Substitutions in a minibinder against an acyl-CoA thioesterase

The target is an acyl-CoA thioesterase from a Saprospiraceae bacterium.

Target sequence: MQNERILFRRSHTTTTRVRYSETDRMGVVYYGNYAAFYEIGRVEFLRSLGIRYRDLEDIHQLALAVVSMETKYVRPAVYDDLLTIETTLQHLEGKYVVFFTEIRNEAGRILNTGRIKLCFVDRQTFTSVAIPAFFTNAITQAFDQSMDQI

Starting binder, the first parent: SNRLRLAGVLDQTDEQIEVNEKYAVKLWRYLKALKKKEKDPDKAEKKAEEKLEEVLEEFKEELAKYVDDPEVFDAMAEEMRLLLETFIILIILQ

In silico complex, binder last:
Amino acid sequence: MQNERILFRRSHTTTTRVRYSETDRMGVVYYGNYAAFYEIGRVEFLRSLGIRYRDLEDIHQLALAVVSMETKYVRPAVYDDLLTIETTLQHLEGKYVVFFTEIRNEAGRILNTGRIKLCFVDRQTFTSVAIPAFFTNAITQAFDQSMDQI
Amino acid sequence: SNRLRLAGVLDQTDEQIEVNEKYAVKLWRYLKALKKKEKDPDKAEKKAEEKLEEVLEEFKEELAKYVDDPEVFDAMAEEMRLLLETFIILIILQ
């Protein structure tokens, strides 16, 4: 019997097609719109773990606030490009969650990367809080998942 | 696919990914067993940190067989450290 590998499911891939309204006068994606693409990837990453961002707010009274964002502009995206947004849970650091986002075109070329540090905020007090157990439990469960045994 | 690529490092080969997975699994399994055996949270954390350093050094030794570029090597080593530290948070500190 073949040994199975533990599949550390810490990445998720989704797509978005560049709309005309997302481009600037130079015909490329306006640099500010990459923040929205990072959000798309992050929201779908959470959804793949069974966490709806809306439920963070409605059920848990939490928001996920951006603390910092680092962007690298490697190559422009243009109207009608089909972008692949790959979002990886890069690491946890105290109360902070860090996502790394890679954006590629259909040819597989890197167009943009983002490293986004966030923390959970209590919506009633507007104070940052520790990473909630439901989030770390979901991550641990995804990491403990196996397709091929080790 | 859900192969264990290290974030921010381009063009990782299948062999490099297998090395990533081997050492990630090694620490993950150790921490799961440690959580069951060591009930003192301070001792568990210390043991986890010591094992992380051991696993990371073993990873670096094997990685050196495949990566000549020092900047790429250092980036991969740093990303592996961050991943392994996250495992301690997920298993030991929670």
């Amino acid at each position: 019997m073949q040994n199975e590998r533990i599949l550390f499911r810490r990445s998720h891939t989704t797509t978005t097609r560049v709309r005309y309204s997302e481009t600037d006068r130079m015909g490329v994606v306006y640099y500010g719109n990459y923040a929205a693409f990072y959000e798309i990837g992050r929201v779908e990453f959470l959804r793949s773990l069974g966490i709806r961002y809306r439920d963070l707010e409605d059920i848990h009274q939490l928001a996920l606030a951006v603390v910092s964002m680092e962007t690298k502009y490697v190559r422009p995206a243009v109207y009608d490009d089909l972008l692949t947004i790959e979002t990886t849970l890069q690491h946890l650091e105290g109360k902070y969650v860090v996502f790394f986002t890679e954006i590629r075109n259909e040819a597989g070329r890197i167009l943009n990367t983002g490293r986004i540090k966030l923390c959970f905020v209590d919506r009633q007090t507007f104070t940052s809080v520790a990473i909630p157990a439901f989030f770390t439990n979901a991550i641990t469960q995804a990491f403990d998942q196996s397709m091929d045994q080790i | 696919s859900n192969r264990l690529r290290l974030a921010g490092v381009l063009d990782q080969t299948d062999e490099q990914i297998e090395v990533n997975e081997k050492y990630a699994v090694k620490l993950w399994r150790y921490l799961k067993a440690l959580k069951k055996k060591e009930k003192d949270p301070d001792k568990a954390e210390k043991k986890a940190e010591e094992k992380l350093e051991e696993v990371l050094e073993e990873f670096k030794e094997e990685l050196a067989k495949y990566v000549d570029d020092p900047e790429v090597f250092d980036a991969m080593a740093e990303e592996m450290r961050l991943l392994l530290e996250t495992f301690i948070i997920l298993i030991i500190l929670q």

Every structure and binding outcome here is predicted by computation rather than measured.

Will the target be bound less tightly after Asn2→Tyr/Arg5→Asp/Phe87→Thr?

Prediction: Yes, far less tightly. The mutant has no reliable modelled position on the target. In the parent, binder Arg5 pairs with target Glu86 and Glu102, which should repel aspartate, and binder Phe87 meets target Phe8 and Phe143, which small, polar threonine would cover poorly.

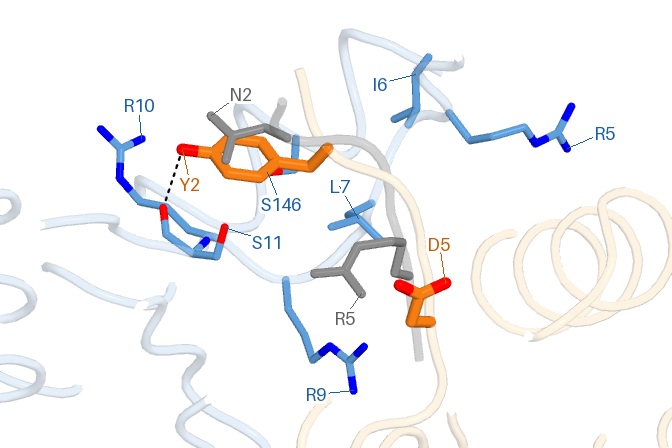
Asn2→Tyr and Arg5→Asp near target Leu7 and Arg10, with old side chains gray, new ones orange and target residues blue. In every panel, a dashed line is a polar contact in that particular model; some don't hold up in repeat predictions, and the text doesn't count them.

Does Arg5→Gln/Lys32→Thr/Leu83→Glu leave binding unchanged?

Prediction: No, binding drops steeply. Neutral side chains give up the salt bridges from binder Arg5 to target Glu86 and Glu102, and from binder Lys32 to target Asp144. Glutamate also brings charge close to target Phe8 and Phe143, and the binder shifts.

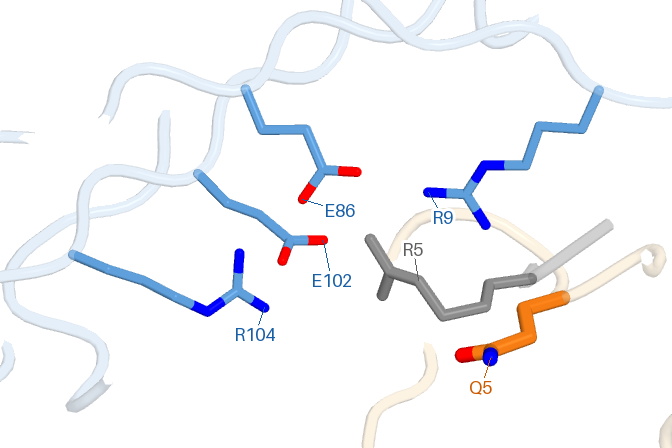
Arg5→Gln with target Arg9, Glu86, Glu102 and Arg104.

Might Glu21→Lys/Ile89→Val make this a weaker binder?

Prediction: Not weaker, just about equivalent. Lysine trades a salt bridge with target Arg5 for contact with target Ile150, while valine reaches target Leu92 as isoleucine does. That salt bridge looks dispensable, and the parent stays.

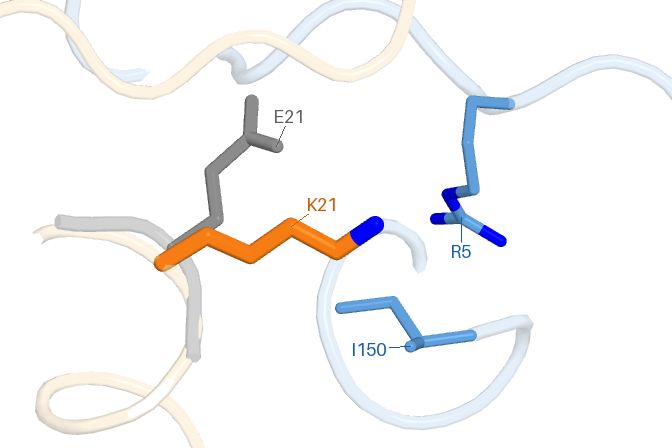
Glu21→Lys with target Arg5 and Ile150.

Would Arg29→Tyr/Glu79→Lys/Leu82→Val hurt how the binder sticks?

Prediction: Yes, it should hurt. Tyrosine gains contact with target Met147 and a hydrogen bond to target Asp148. However, lysine loses glutamate's hydrogen bond to target Gln90, and valine offers target His91 a smaller surface, which may together outweigh the gains.

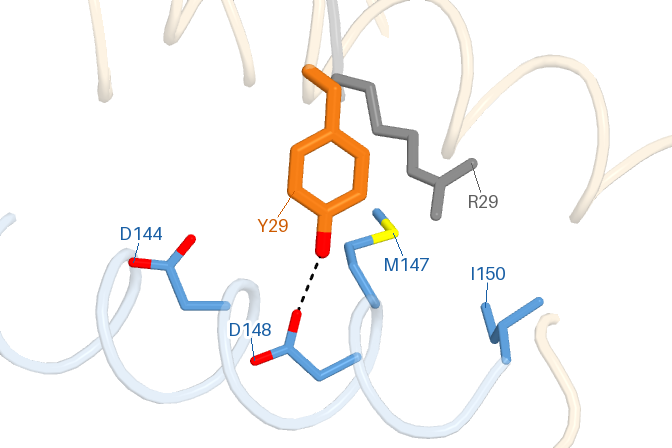
Arg29→Tyr with target Met147 and Asp148.

Is the Leu6→Ser/Ala7→Glu mutant worse at binding than the parent?

Prediction: Yes, worse. Binder Ala7 nestles against target Gln90 and Phe100, a spot that probably suits a compact nonpolar residue better than a charged one. Neither new side chain keeps a steady contact, and the binder sits differently.

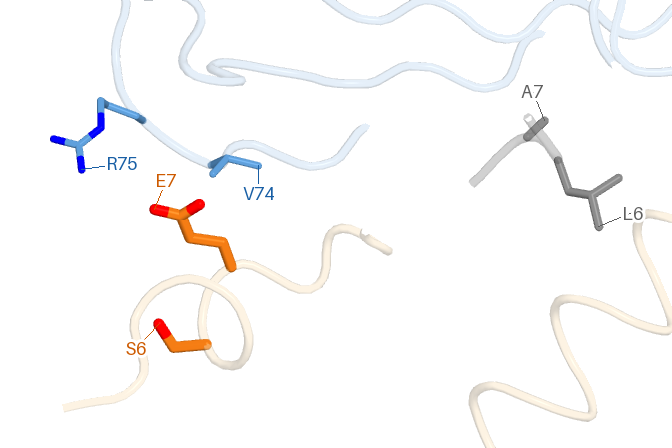
Leu6→Ser and Ala7→Glu near target Val74 and Arg75, with the old binder overlaid on the new pose.

Is Leu82→Tyr/Ile89→Phe bad news for binding?

Prediction: No, good news: binding rises. On the binder's third helix, tyrosine spans target Gln90 and His91, where leucine meets only His91. Phenylalanine extends beyond target Leu92 to Glu93, Gly94, Ile131 and Thr136. The broad rings plausibly cover surface that the smaller side chains leave open. This mutant becomes the parent.

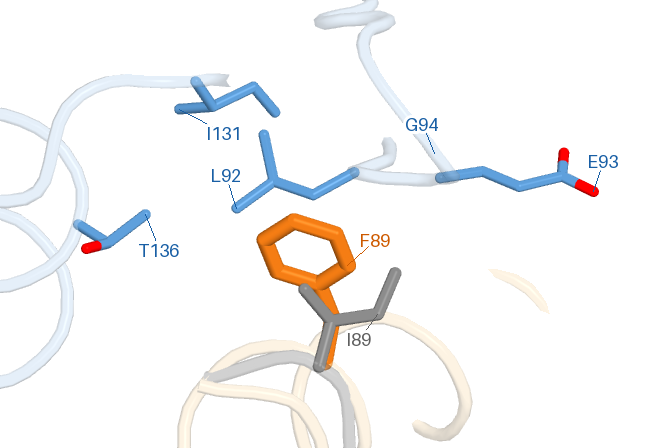
Ile89→Phe with target Leu92, Glu93, Gly94, Ile131 and Thr136.

Will the target be held less tightly after Leu6→Ile/Glu85→Trp?

Prediction: Yes, much less tightly. Binder Leu6 has little contact to lose, but binder Glu85 hydrogen-bonds to target His91, and tryptophan merely grazes target Leu92 and Glu93. Binder Val25 and Trp28, on the first helix, also lose target Phe8, so the disturbance spreads.

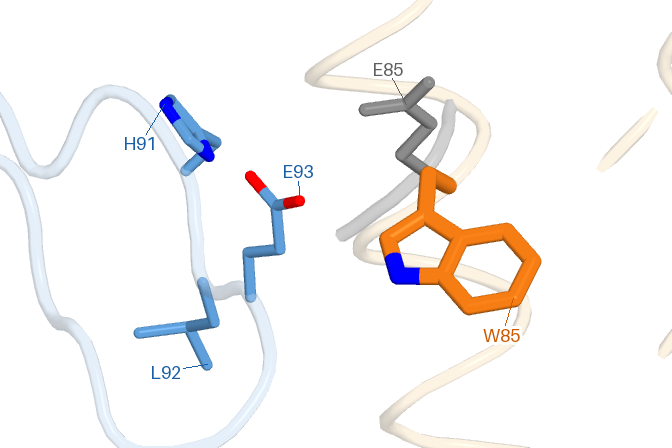
Glu85→Trp with target His91, Leu92 and Glu93.

Does Ala7→Pro/Leu10→Glu/Phe87→Met leave binding as it is?

Prediction: No, binding goes up. Proline keeps alanine's contacts with target Thr88 and Phe100 and may stiffen the loop, where binder Gly8 gains a backbone hydrogen bond to target Glu102. Glutamate exchanges contact with target Ile110 for a salt bridge to target Arg104, despite the nearby negative Glu102. Methionine retains target Phe8, while binder Leu83 picks up target Phe143. No single substitution can claim the gain, and all three enter the new parent.

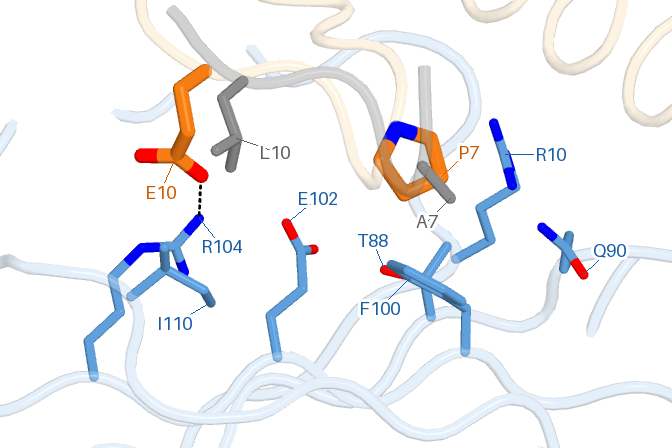
Ala7→Pro and Leu10→Glu with target Thr88, Phe100, Glu102, Arg104 and Ile110.

Might Glu21→Met/Ala24→Leu/Glu79→Ser weaken this binder?

Prediction: Yes, considerably. Methionine and leucine both touch target Phe8, but the binder shifts and its Val25 and Trp28 lose that ring, suggesting crowding. Short serine also gives up glutamate's hydrogen bond to target Gln90.

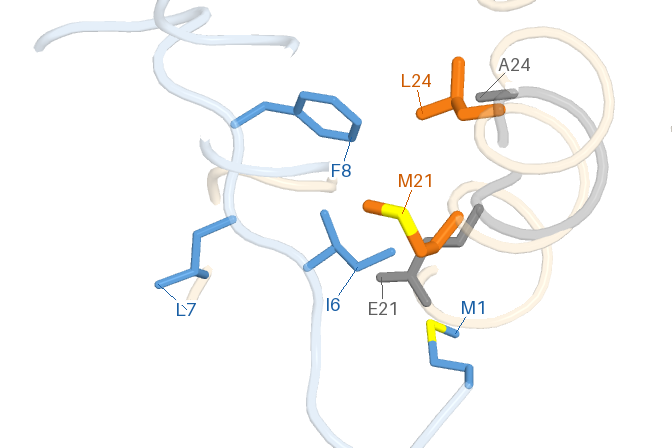
Glu21→Met and Ala24→Leu with target Ile6, Leu7 and Phe8.

Would Arg3→Gln/Leu4→Met/Ala24→Gln harm the binder's grip?

Prediction: Yes, badly. Binder Arg3 makes only glancing contacts, but binder Leu4 and Ala24 both rest against target Phe8. In the shifted mutant, methionine has no steady partner and the glutamine at 24 only brushes the ring, perhaps being too long and polar for that space.

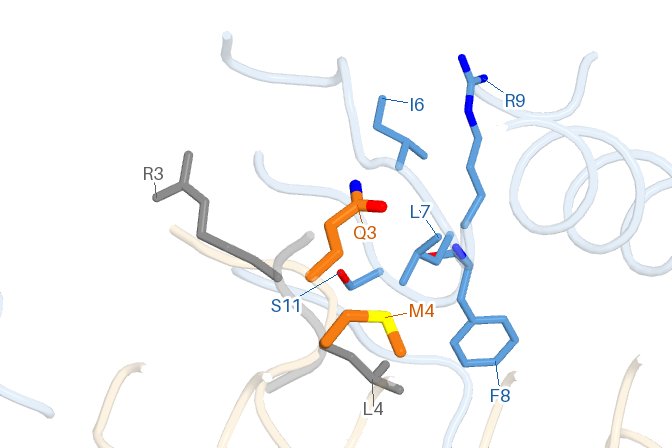
Arg3→Gln and Leu4→Met near target Leu7, Phe8 and Arg9, with the old binder overlaid on the new pose.

Does the Ala24→Leu/Trp28→Leu/Phe89→Ser mutant bind worse than the parent?

Prediction: Yes, far worse. Binder Trp28 lies against target Phe8, Thr140, Phe143 and Met147 and hydrogen-bonds to target Asp144, whereas its replacement keeps only Met147. Serine at 89 retains only target Leu92. Leucine at 24 still meets target Phe8, but removing two broad rings probably costs too much, and the binder moves.

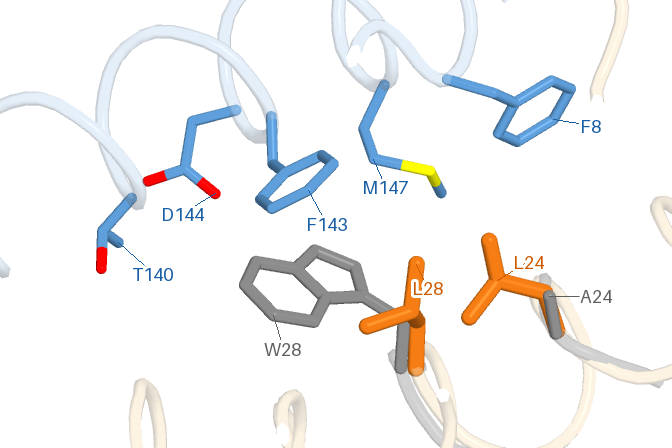
Ala24→Leu and Trp28→Leu with target Phe8, Thr140, Phe143, Asp144 and Met147.

Is Asn2→Tyr/Arg3→Leu/Glu79→Arg bad news for binding?

Prediction: Yes, binding suffers. Tyrosine reaches target Leu7 and Met147, but binder Val25 and Trp28 lose Met147, and the new leucine hardly engages. Arginine drops glutamate's hydrogen bond to target Gln90, as lysine does in an earlier mutant.

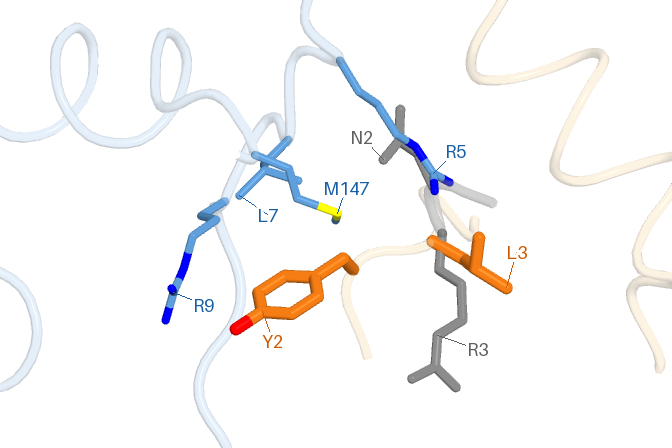
Asn2→Tyr and Arg3→Leu near target Arg5, Leu7 and Met147, with the old binder overlaid on the new pose.

Will binding be less tight after Leu6→Val/Tyr82→Asp?

Prediction: Yes, much less tight. Binder position 6 is peripheral with either side chain, so suspicion falls on 82. Small, charged aspartate touches target His91 but cannot span to target Gln90 as the tyrosine ring does.

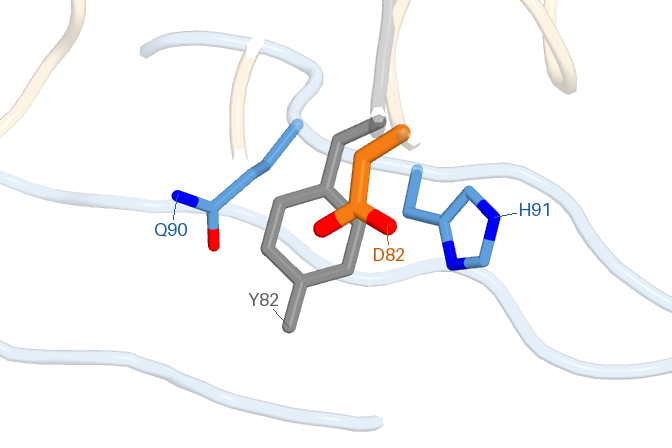
Tyr82→Asp with target Gln90 and His91.

Is binding unchanged by Asn2→Tyr/Thr86→Gln/Leu90→Gln?

Prediction: No, it falls sharply. No dependable bound arrangement emerges. In the parent, binder Thr86 hydrogen-bonds to the backbone of target Leu92, and binder Leu90 sits among target Leu92, Thr136, Ile139 and Phe143. Glutamine is probably too long for the first role and too polar for the second.

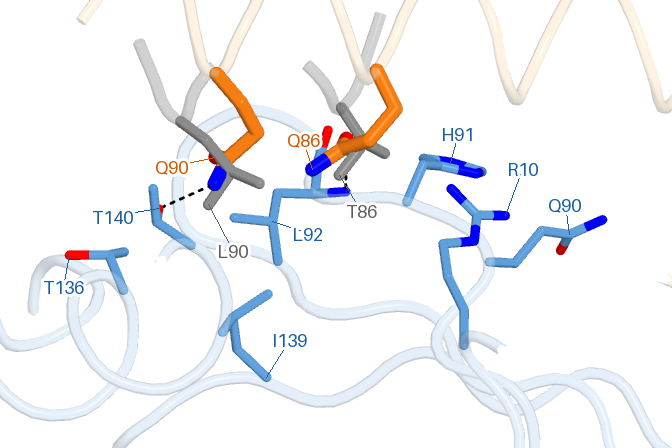
Thr86→Gln and Leu90→Gln with target Leu92, Thr136 and Ile139.

Could Glu10→Pro/Glu79→His/Glu85→Gln make the binder weaker?

Prediction: Yes, far weaker. Proline forfeits the salt bridge to target Arg104, yet histidine and glutamine preserve the hydrogen bonds to target Gln90 and His91. Removing three negative charges may matter, but the contacts do not clearly explain so large a drop.

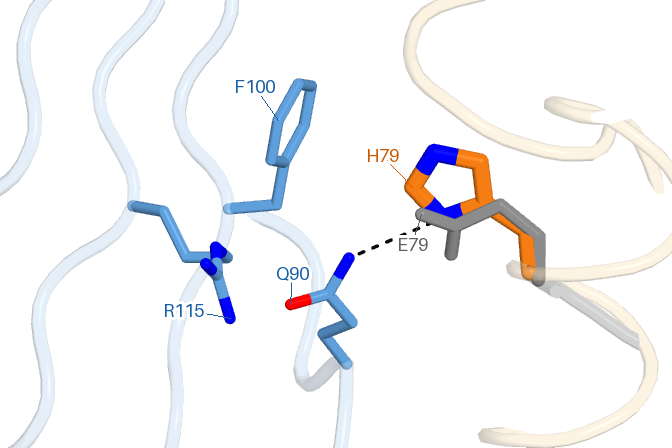
Glu79→His with target Gln90, Phe100 and Arg115.

Would Glu10→Pro/Val25→Ala/Met87→Phe hurt how it sticks?

Prediction: No, likely no real effect. The salt bridge to target Arg104 goes again, so it appears inessential. Alanine keeps target Phe8 but loses Met147, while phenylalanine touches both target Phe8 and Phe143, possibly compensating. The parent stays.

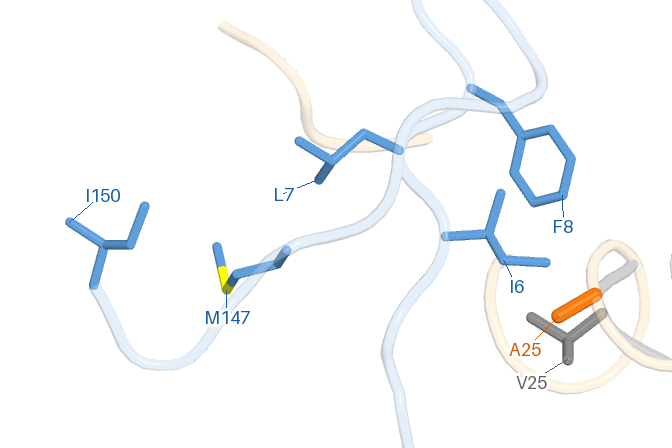
Val25→Ala with target Phe8 and Met147.

Is Leu6→Phe/Gly8→Leu/Glu85→Trp worse for binding than the parent?

Prediction: Yes, worse. Leucine reaches target Phe100, but glycine's backbone hydrogen bond to target Glu102 disappears. Tryptophan abandons target His91 for a hydrogen bond to the backbone of target Leu92, and phenylalanine only skims target Arg10. The added bulk seems a poor trade.

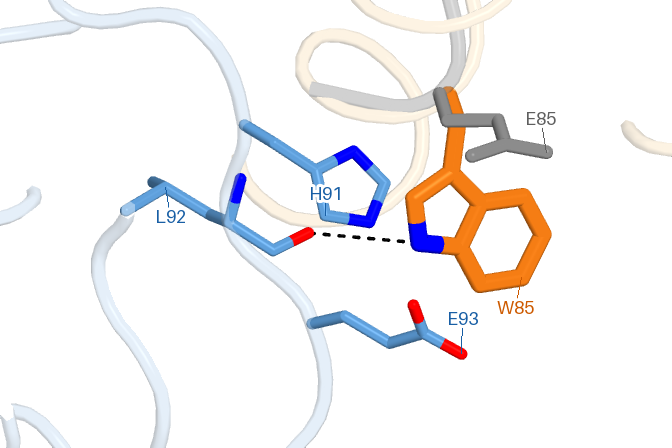
Glu85→Trp with target His91, Leu92 and Glu93.

And is Val25→Ala/Tyr82→Thr/Phe89→Ile bad news for binding?

Prediction: Yes, binding declines. Threonine keeps only target His91, and isoleucine only target Leu92. Since Val25→Ala also occurs in a mutant comparable to the parent, the two missing rings are the likelier cause.

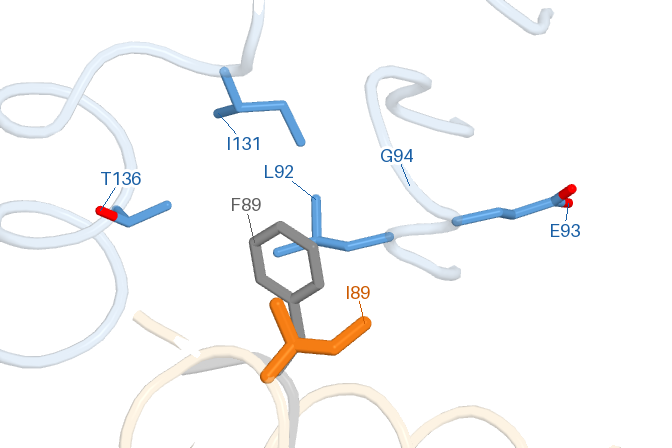
Phe89→Ile with target Leu92, Glu93, Gly94, Ile131 and Thr136.

The best design overall carries Ala7→Pro/Leu10→Glu/Leu82→Tyr/Phe87→Met/Ile89→Phe. It is predicted to bind far better than the start, with a confidently modelled interface.

Final sequence: SNRLRLPGVEDQTDEQIEVNEKYAVKLWRYLKALKKKEKDPDKAEKKAEEKLEEVLEEFKEELAKYVDDPEVFDAMAEEMRYLLETMIFLIILQ

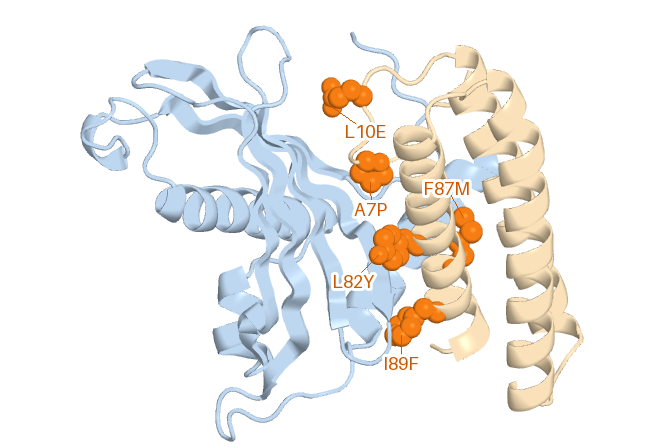
The final complex, with the target pale blue, the binder pale orange and side chains that differ from the start as orange spheres.

What, then, does this target want? The predictions favor nonpolar cover for target Phe8 and Phe143, supplied by binder Leu4, a small Ala24, a broad Trp28, Leu83, and methionine or phenylalanine at 87. Along target Gln90 to Gly94, they favor aromatic rings at binder positions 82 and 89, with Leu90 filling the hydrophobic patch beside target Leu92.

The favored polar contacts run from binder Glu79 to target Gln90, binder Glu85 to target His91, binder Thr86 to the backbone of target Leu92, and binder Trp28 and Lys32 to target Asp144. In the binder's loop, a compact residue at 7 and glycine at 8 suit the surface around target Phe100 and Glu102, while the salt bridge from position 10 looks optional.

Because every mutant combines substitutions, these assignments remain inferences. The predictions discourage shrinking the binder's aromatic contacts, enlarging position 24, placing tryptophan at 85 or positive charge at 79, and putting polar side chains at 83, 87 or 90.